# Mutating a minibinder against a Bacillales Toprim domain protein

The starting design was a 91-residue minibinder that laid its fourth helix across a largely acidic face of the target, a Toprim domain-containing protein from Bacillales. All structures and outcomes here were computed, and none was measured in a lab.

Target: MIVDKCIIVEGRSDKLNIAPIFAEDVKIICTNGTISEDALLDLLEPFEECKLYTLFDADNSGEKLRKLTKRIYSEAVHLFIPRTYIEVANAPRKVLANLLSEAKFSVHKQYLSSSIEI

Starting design: VVEQLAAINTDDEDEKNDGYSAVFERLDQQLQQQGGSQQQQDQEFEREMQRVEQRFAQNALLQVGVRRARFQYRRRLGIQQQEQQEHHHHQ

In silico complex, binder last:
């Protein structure tokens, strides 16, 4: 049985950076910097039956959002960008595509290029 | 449920929230084990949530905890109802 997959990010710039990567329909939820549990519950209520993934920034704000999401949605899968990029919006799409592919999302192959500059 | 929540005595918000969630999860499990209809379980769960909201009106963490418990309750029901609809839907 296939369950809809949803991913939550901090903001619109994060969404815009990751949305082109997916080769499947994925619902992308934005907190828009919201940190209250009430506001997060408001965002997540329409997606009660989804498999939820988180992709938040590699900073204190992102850790707080992960903690709040875990409290609400204990089975959520947390994805982490390398700390060197700090923000999802600033992470290279090739990095994000590898991360998403490892989490079993379908991603466009052009983002999985093996061309790497040293 | 009210007595179990009142017994949680810690200064740590995370420990409070973990304790509150455990009490609400136990309530949900007990209602499922009692074998009542889903409508009866829903009514009893909501009755208990309302009691907690009223008794602890000044406890902001518990007010959020109740909202969280309602979300988790609906999520569990949604998963179960989806499975039932897939097996027995005839129209």
């Amino acid at each position: 049985m296939i369950v809809d997959k949803c991913i939550i990010v901090e903001g619109r710039s994060d969404k815009l950076n990751i949305a082109p990567i997916f080769a499947e329909d994925v619902k992308i939820i934005c907190t828009n910097g919201t940190i209250s549990e009430d506001a997060l519950l408001d965002l997540l209520e329409p997606f009660e039956e989804c498999k939820l993934y988180t992709l938040f920034d590699a900073d204190n704000s992102g850790e707080k959002l992960r903690k709040l999401t875990k409290r609400i949605y204990s089975e959520a899968v947390h994805l982490f960008i390398p700390r060197t990029y700090i923000e999802v919006a600033n992470a290279p799409r090739k990095v994000l595509a590898n991360l998403l592919s490892e989490a079993k999302f379908s991603v466009h192959k052009q983002y999985l290029s093996s061309s790497i500059e040293i | 449920v009210v007595e179990q929540l009142a017994a949680i005595n810690t200064d740590d918000e995370d420990e409070k929230n973990d304790g509150y969630s455990a009490v609400f999860e136990r309530l949900d499990q007990q209602l499922q084990q009692q074998g009542g209809s889903q409508q009866q379980q829903d009514q009893e769960f909501e009755r208990e949530m309302q009691r907690v909201e009223q008794r602890f009106a000044q406890n902001a963490l518990l007010q959020v905890g109740v909202r969280r418990a309602r979300f988790q309750y609906r999520r569990r029901l949604g998963i179960q109802q989806q499975e039932q609809q897939e097996h027995h839907h005839h129209q």

The binder's Phe71 sat among target Leu41, Leu44, Ile72 and Tyr73. Around it, binder Arg67, Arg68, Arg74 and Arg75 paired with target carboxylates, while Asp14 and Asn17 reached over from helix 2 to target Arg71. Each variant was built on, and compared with, the best design so far, called the baseline.

## Valine 64 to asparagine, arginine 74 to histidine

Set against the baseline, this variant was a weaker predicted binder. Val64 had rested against target Glu37, and Arg74 had formed a salt bridge with target Glu48. No reliable pose emerged. A shorter, mostly neutral histidine probably gave up the bridge, though either mutation could have been responsible.

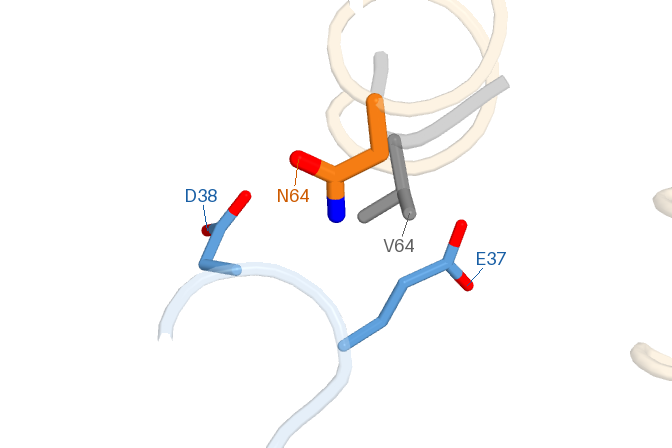
Valine 64 to asparagine near target Glu37 and Asp38, with the old side chain gray, the new one orange and target residues blue. Here and below, any dashes link polar atoms that lie close in one sampled model; the text goes by what most predictions agree on, which may be fewer bonds.

## Arginine 68 to glutamine, phenylalanine 71 to leucine

Binding was expected to be far weaker than the baseline's. Arg68 had paired with target Glu37, and Phe71 had covered the hydrophobic patch around target Leu41. The variant could not be placed with confidence, and the lost charge and lost ring were both plausible causes.

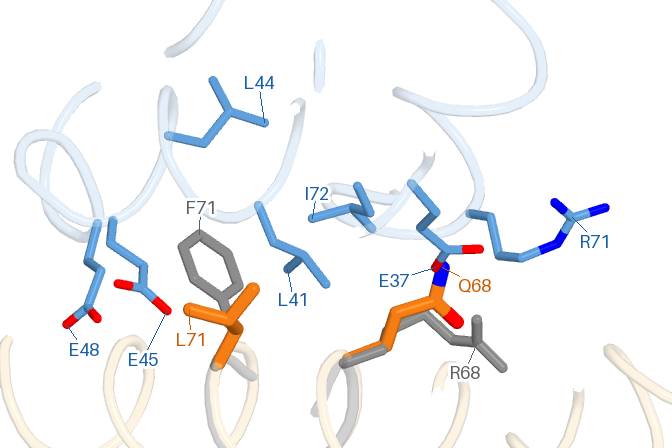
Arginine 68 to glutamine and phenylalanine 71 to leucine, overlaid on the baseline pose near target Glu37, Leu41 and Ile72.

## Arginine 74 to asparagine, arginine 75 to tyrosine

The predicted binding outlook was negative. Both arginines had engaged target Glu48, and Arg75 had also hydrogen-bonded to target Tyr73 and paired with Glu75. The new pose was uncertain, but removing positive charge beside these acids was a likely cost.

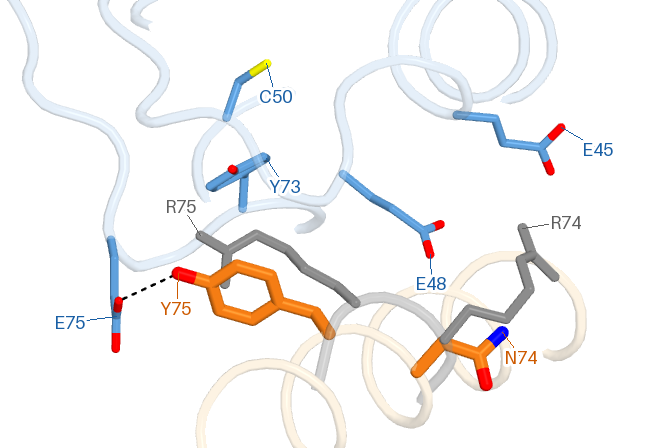
Arginine 74 to asparagine and arginine 75 to tyrosine near target Glu48, Tyr73 and Glu75.

## Asparagine 17 to aspartate, arginine 67 to lysine

This variant was modelled as roughly equivalent to the baseline and was not kept. Asp17 added a salt bridge to target Arg71, which Asn17 had only leaned on, but brought negative charge near target Glu37. Binder Lys67 retained arginine's bridges to target Asp38 and Asp42 while losing Glu45. Gains and losses may have cancelled.

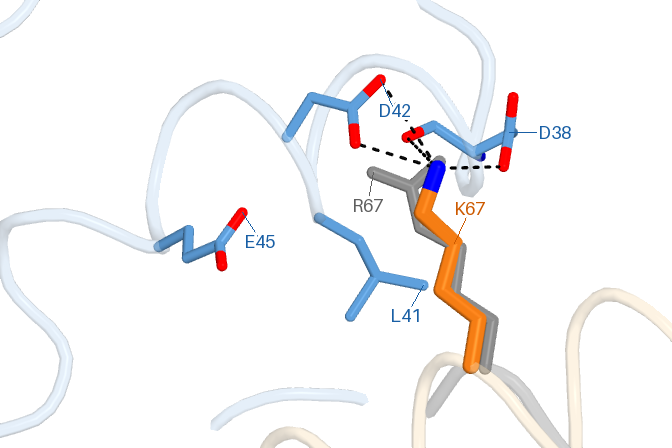
Arginine 67 to lysine near target Asp38, Asp42 and Glu45.

## Glutamine 82 to tyrosine

Expected binding was on par with the baseline's, so glutamine stayed. Gln82 had only grazed target Glu49, whereas tyrosine lay against target Met1 and hydrogen-bonded to its backbone. Those contacts apparently added little, perhaps because a chain end is usually mobile.

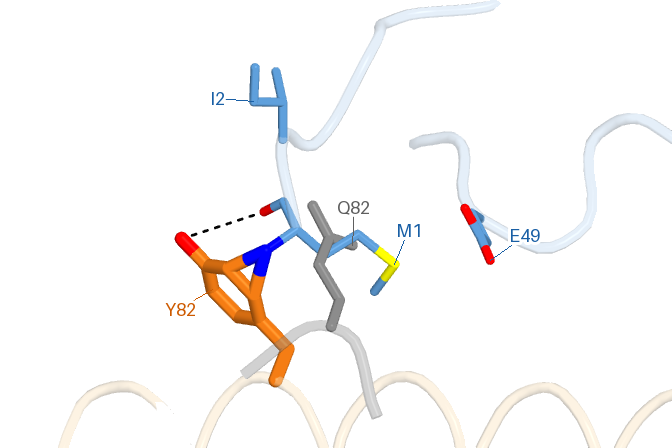
Glutamine 82 to tyrosine near target Met1, Ile2 and Glu49.

## Aspartate 14 to asparagine, phenylalanine 71 to asparagine

The computed outlook for binding was strongly negative. Asp14 had formed salt bridges with the target's Lys67 and Arg71, and Phe71 had supplied a broad nonpolar surface. Small neutral amides could presumably do neither job, but no dependable pose was obtained and the effects could not be separated.

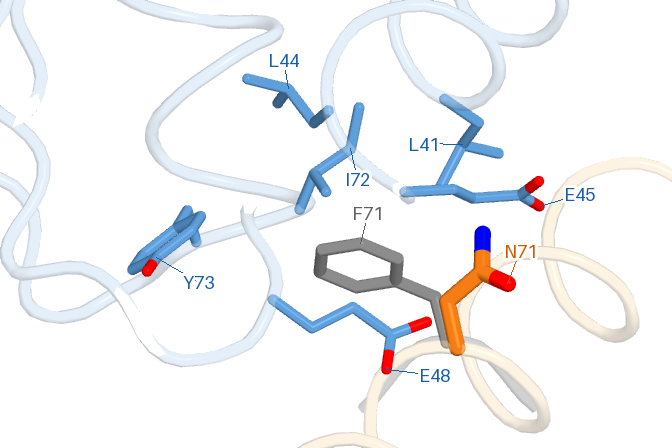
Phenylalanine 71 to asparagine, overlaid on the baseline pose near target Leu41, Leu44 and Tyr73.

## Glutamine 72 to phenylalanine

This variant was predicted to be a far weaker binder than the baseline. Gln72 had hydrogen-bonded to the backbone of target Arg71 and Ile72. A phenyl ring cannot do that and may also have crowded the backbone, although there was no trustworthy pose to check.

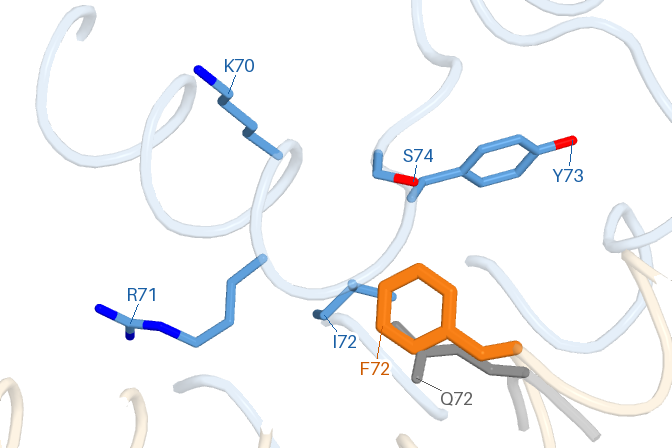
Glutamine 72 to phenylalanine near target Arg71, Ile72 and Tyr73.

## Phenylalanine 71 to histidine

Binding was expected to fall far below the baseline's. Phe71 had touched target Leu41, Leu44, Ile72 and Tyr73, along with Glu45 and Glu48. The variant found no convincing pose, suggesting that a smaller, more polar ring could not cover this patch.

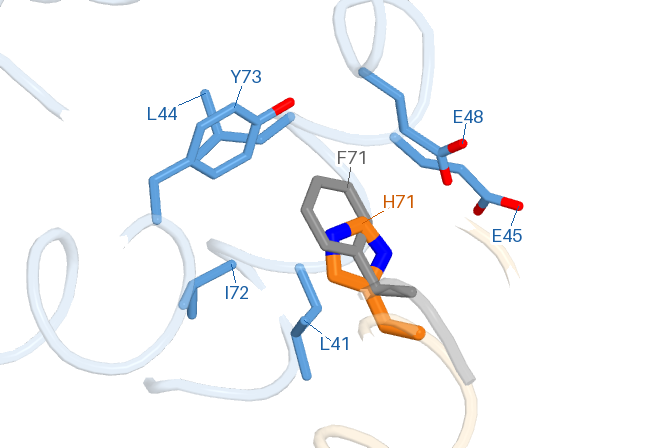
Phenylalanine 71 to histidine among target Leu41, Leu44, Ile72 and Tyr73.

## Glutamate 86 to alanine

The predicted effect on binding was neutral, and the baseline stood. Glu86 had rested on target Met1, while alanine made no lasting contact. That peripheral touch appeared dispensable.

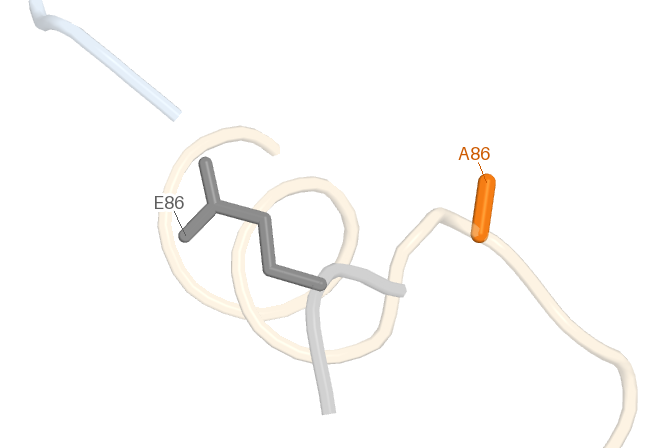
Glutamate 86 to alanine, with the old binder overlaid on the new pose and no target residue near enough to draw.

## Phenylalanine 71 to isoleucine

Against the baseline, this was a far weaker binder in the prediction. The ring's packing around target Leu44 and Tyr73 gave way to an uncertain pose. Hydrophobicity alone seemed insufficient, since branched isoleucine lacks phenylalanine's reach and flat face.

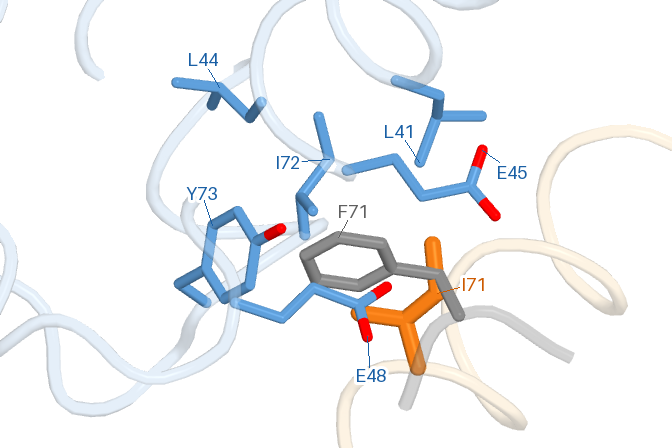
Phenylalanine 71 to isoleucine among target Leu41, Leu44, Ile72 and Tyr73.

## Arginine 68 to leucine

Expected binding was weaker than the baseline's. Arg68 had bridged to target Glu37 and lain against target Ile72 and Arg71, despite the latter's like charge. Leucine gave no reliable pose. Any relief from repulsion was apparently outweighed by losing arginine's length and polar tip.

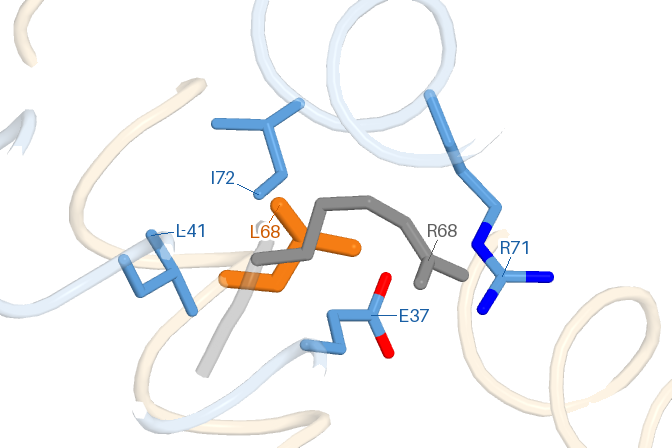
Arginine 68 to leucine near target Glu37, Arg71 and Ile72.

## Phenylalanine 71 to arginine

The modelled binding outlook was sharply negative. Although target Glu45 and Glu48 bordered the ring's site, arginine produced no well-defined complex. Placing a charge against the target leucines probably cost more than those acids could repay.

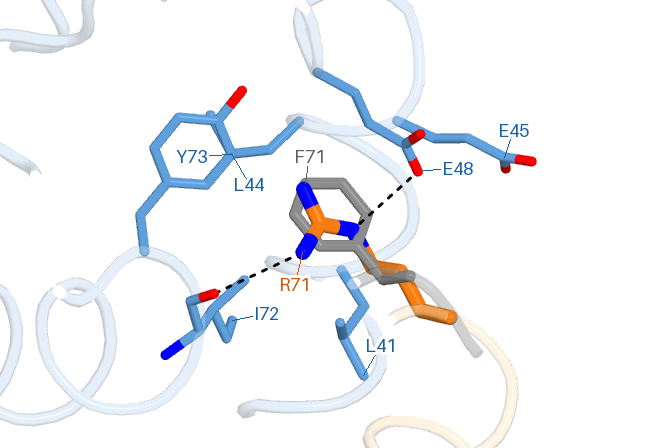
Phenylalanine 71 to arginine near target Leu41, Leu44, Glu45 and Glu48.

## Arginine 67 to lysine

This variant was a stronger predicted binder and became the baseline. Lysine kept the salt bridges to target Asp38 and Asp42 and the packing on Leu41, but lost the Glu45 bridge and the hydrogen bond to Asp38's backbone. Meanwhile, binder Arg68 gained contact with target Leu41, so the slimmer lysine may have let its neighbour settle in. In hindsight, asparagine 17 to aspartate had probably offset this benefit in the earlier pair.

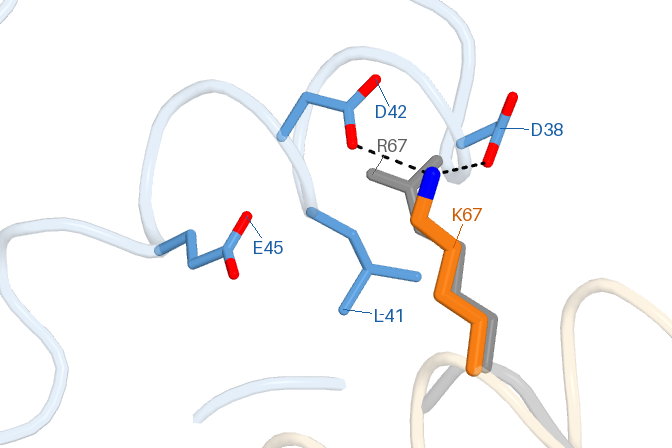
Arginine 67 to lysine near target Asp38, Leu41, Asp42 and Glu45.

## Phenylalanine 71 to isoleucine, with lysine 67 in place

Binding was expected to be far weaker than the new baseline's. Phe71 had still occupied the same hydrophobic patch, and isoleucine again left the pose unresolved. The binder's Lys67 evidently did not reduce the need for the ring.

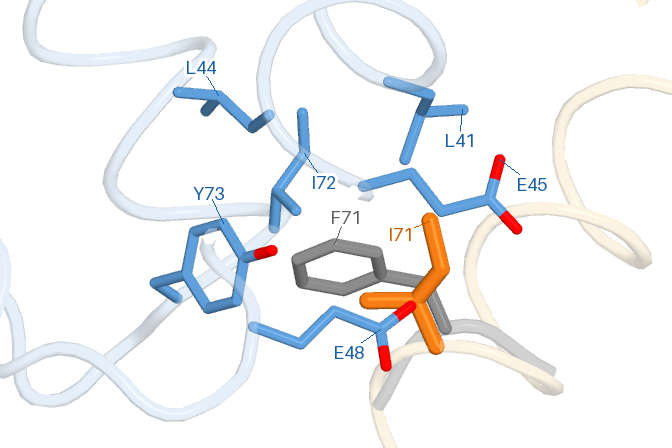
Phenylalanine 71 to isoleucine near target Leu41, Leu44, Ile72 and Tyr73.

## Glutamine 82 to arginine, glutamate 83 to leucine

The predicted binding outlook was positive, and both mutations were carried forward. Where Gln82 had brushed target Val3 and Glu49, arginine formed a salt bridge with Glu49 and hydrogen-bonded to its backbone. Glu83 had lacked a steady partner, whereas leucine settled against target Met1. Each suited its surroundings, so neither could take sole credit.

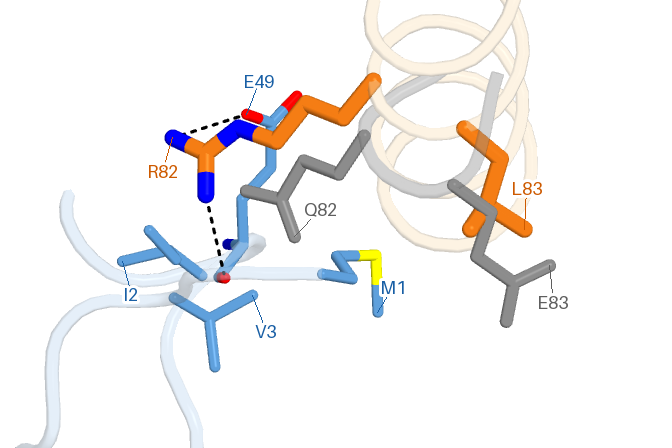
Glutamine 82 to arginine and glutamate 83 to leucine near target Met1, Val3 and Glu49.

## Leucine 77 to valine

This variant was computed to be a stronger binder than the baseline and replaced it. Neither side chain touched the target consistently, so the contacts did not explain the gain.

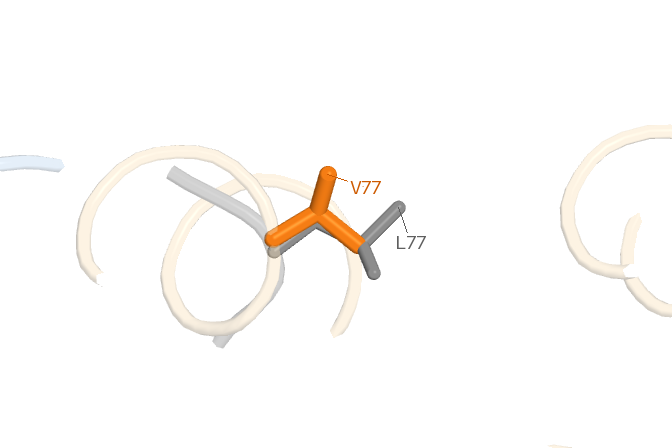
Leucine 77 to valine, with no target residue near enough to draw.

## Arginine 68 to lysine

Expected binding was far weaker than the baseline's. Lysine kept the bridge to target Glu37 and the packing on Leu41 and Ile72, but no longer touched target Arg71. Farther along, binder Arg74 lost its packing against target Glu48, and binder Arg82 its hydrogen bond to target Glu49's backbone. Charge alone seemed inadequate, and arginine's longer, flat-tipped side chain may have helped seat the whole helix.

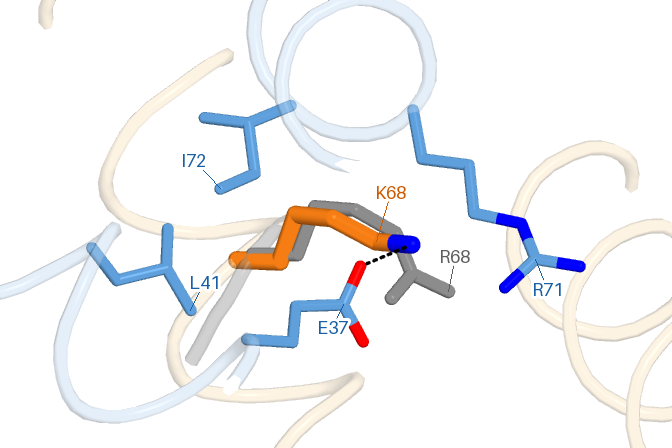
Arginine 68 to lysine near target Glu37, Leu41, Arg71 and Ile72.

## The final design

The best design combined arginine 67 to lysine, leucine 77 to valine, glutamine 82 to arginine and glutamate 83 to leucine. It was predicted to bind far better than the start, with a confidently modelled interface.

Final design: VVEQLAAINTDDEDEKNDGYSAVFERLDQQLQQQGGSQQQQDQEFEREMQRVEQRFAQNALLQVGVKRARFQYRRRVGIQQRLQQEHHHHQ

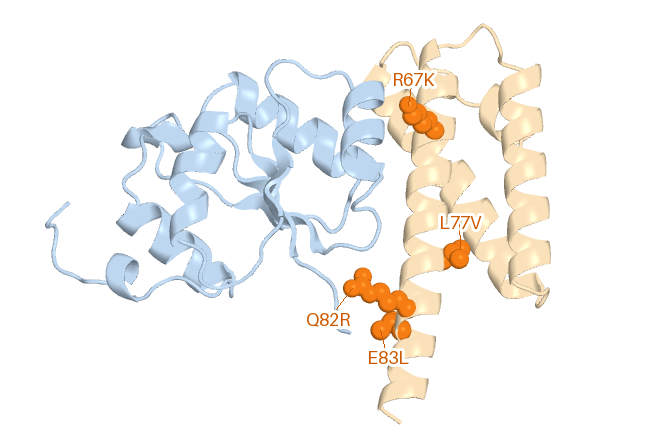
The final complex, with the target pale blue, the binder pale orange and the side chains that differ from the start as orange spheres.

## What this target wanted from a binder

The predictions favored a helix anchored by Phe71 on the target's hydrophobic patch, with Gln72 hydrogen-bonding to the adjacent backbone and Arg68 spanning target Glu37, Leu41 and Arg71. Around that core, they favored positive side chains facing target acids: lysine over arginine at binder position 67, and arginines at 74, 75 and 82. Those arginines, like Leu83 against target Met1 and Asp14 against the target's basic residues, drew their support from paired mutations. Valine was preferred at 77 for no visible reason.

The changes to avoid, by these predictions, were aliphatic, polar or charged replacements for the binder's Phe71, a bulky nonpolar ring at 72, and substitutes for Arg68, even one as conservative as lysine.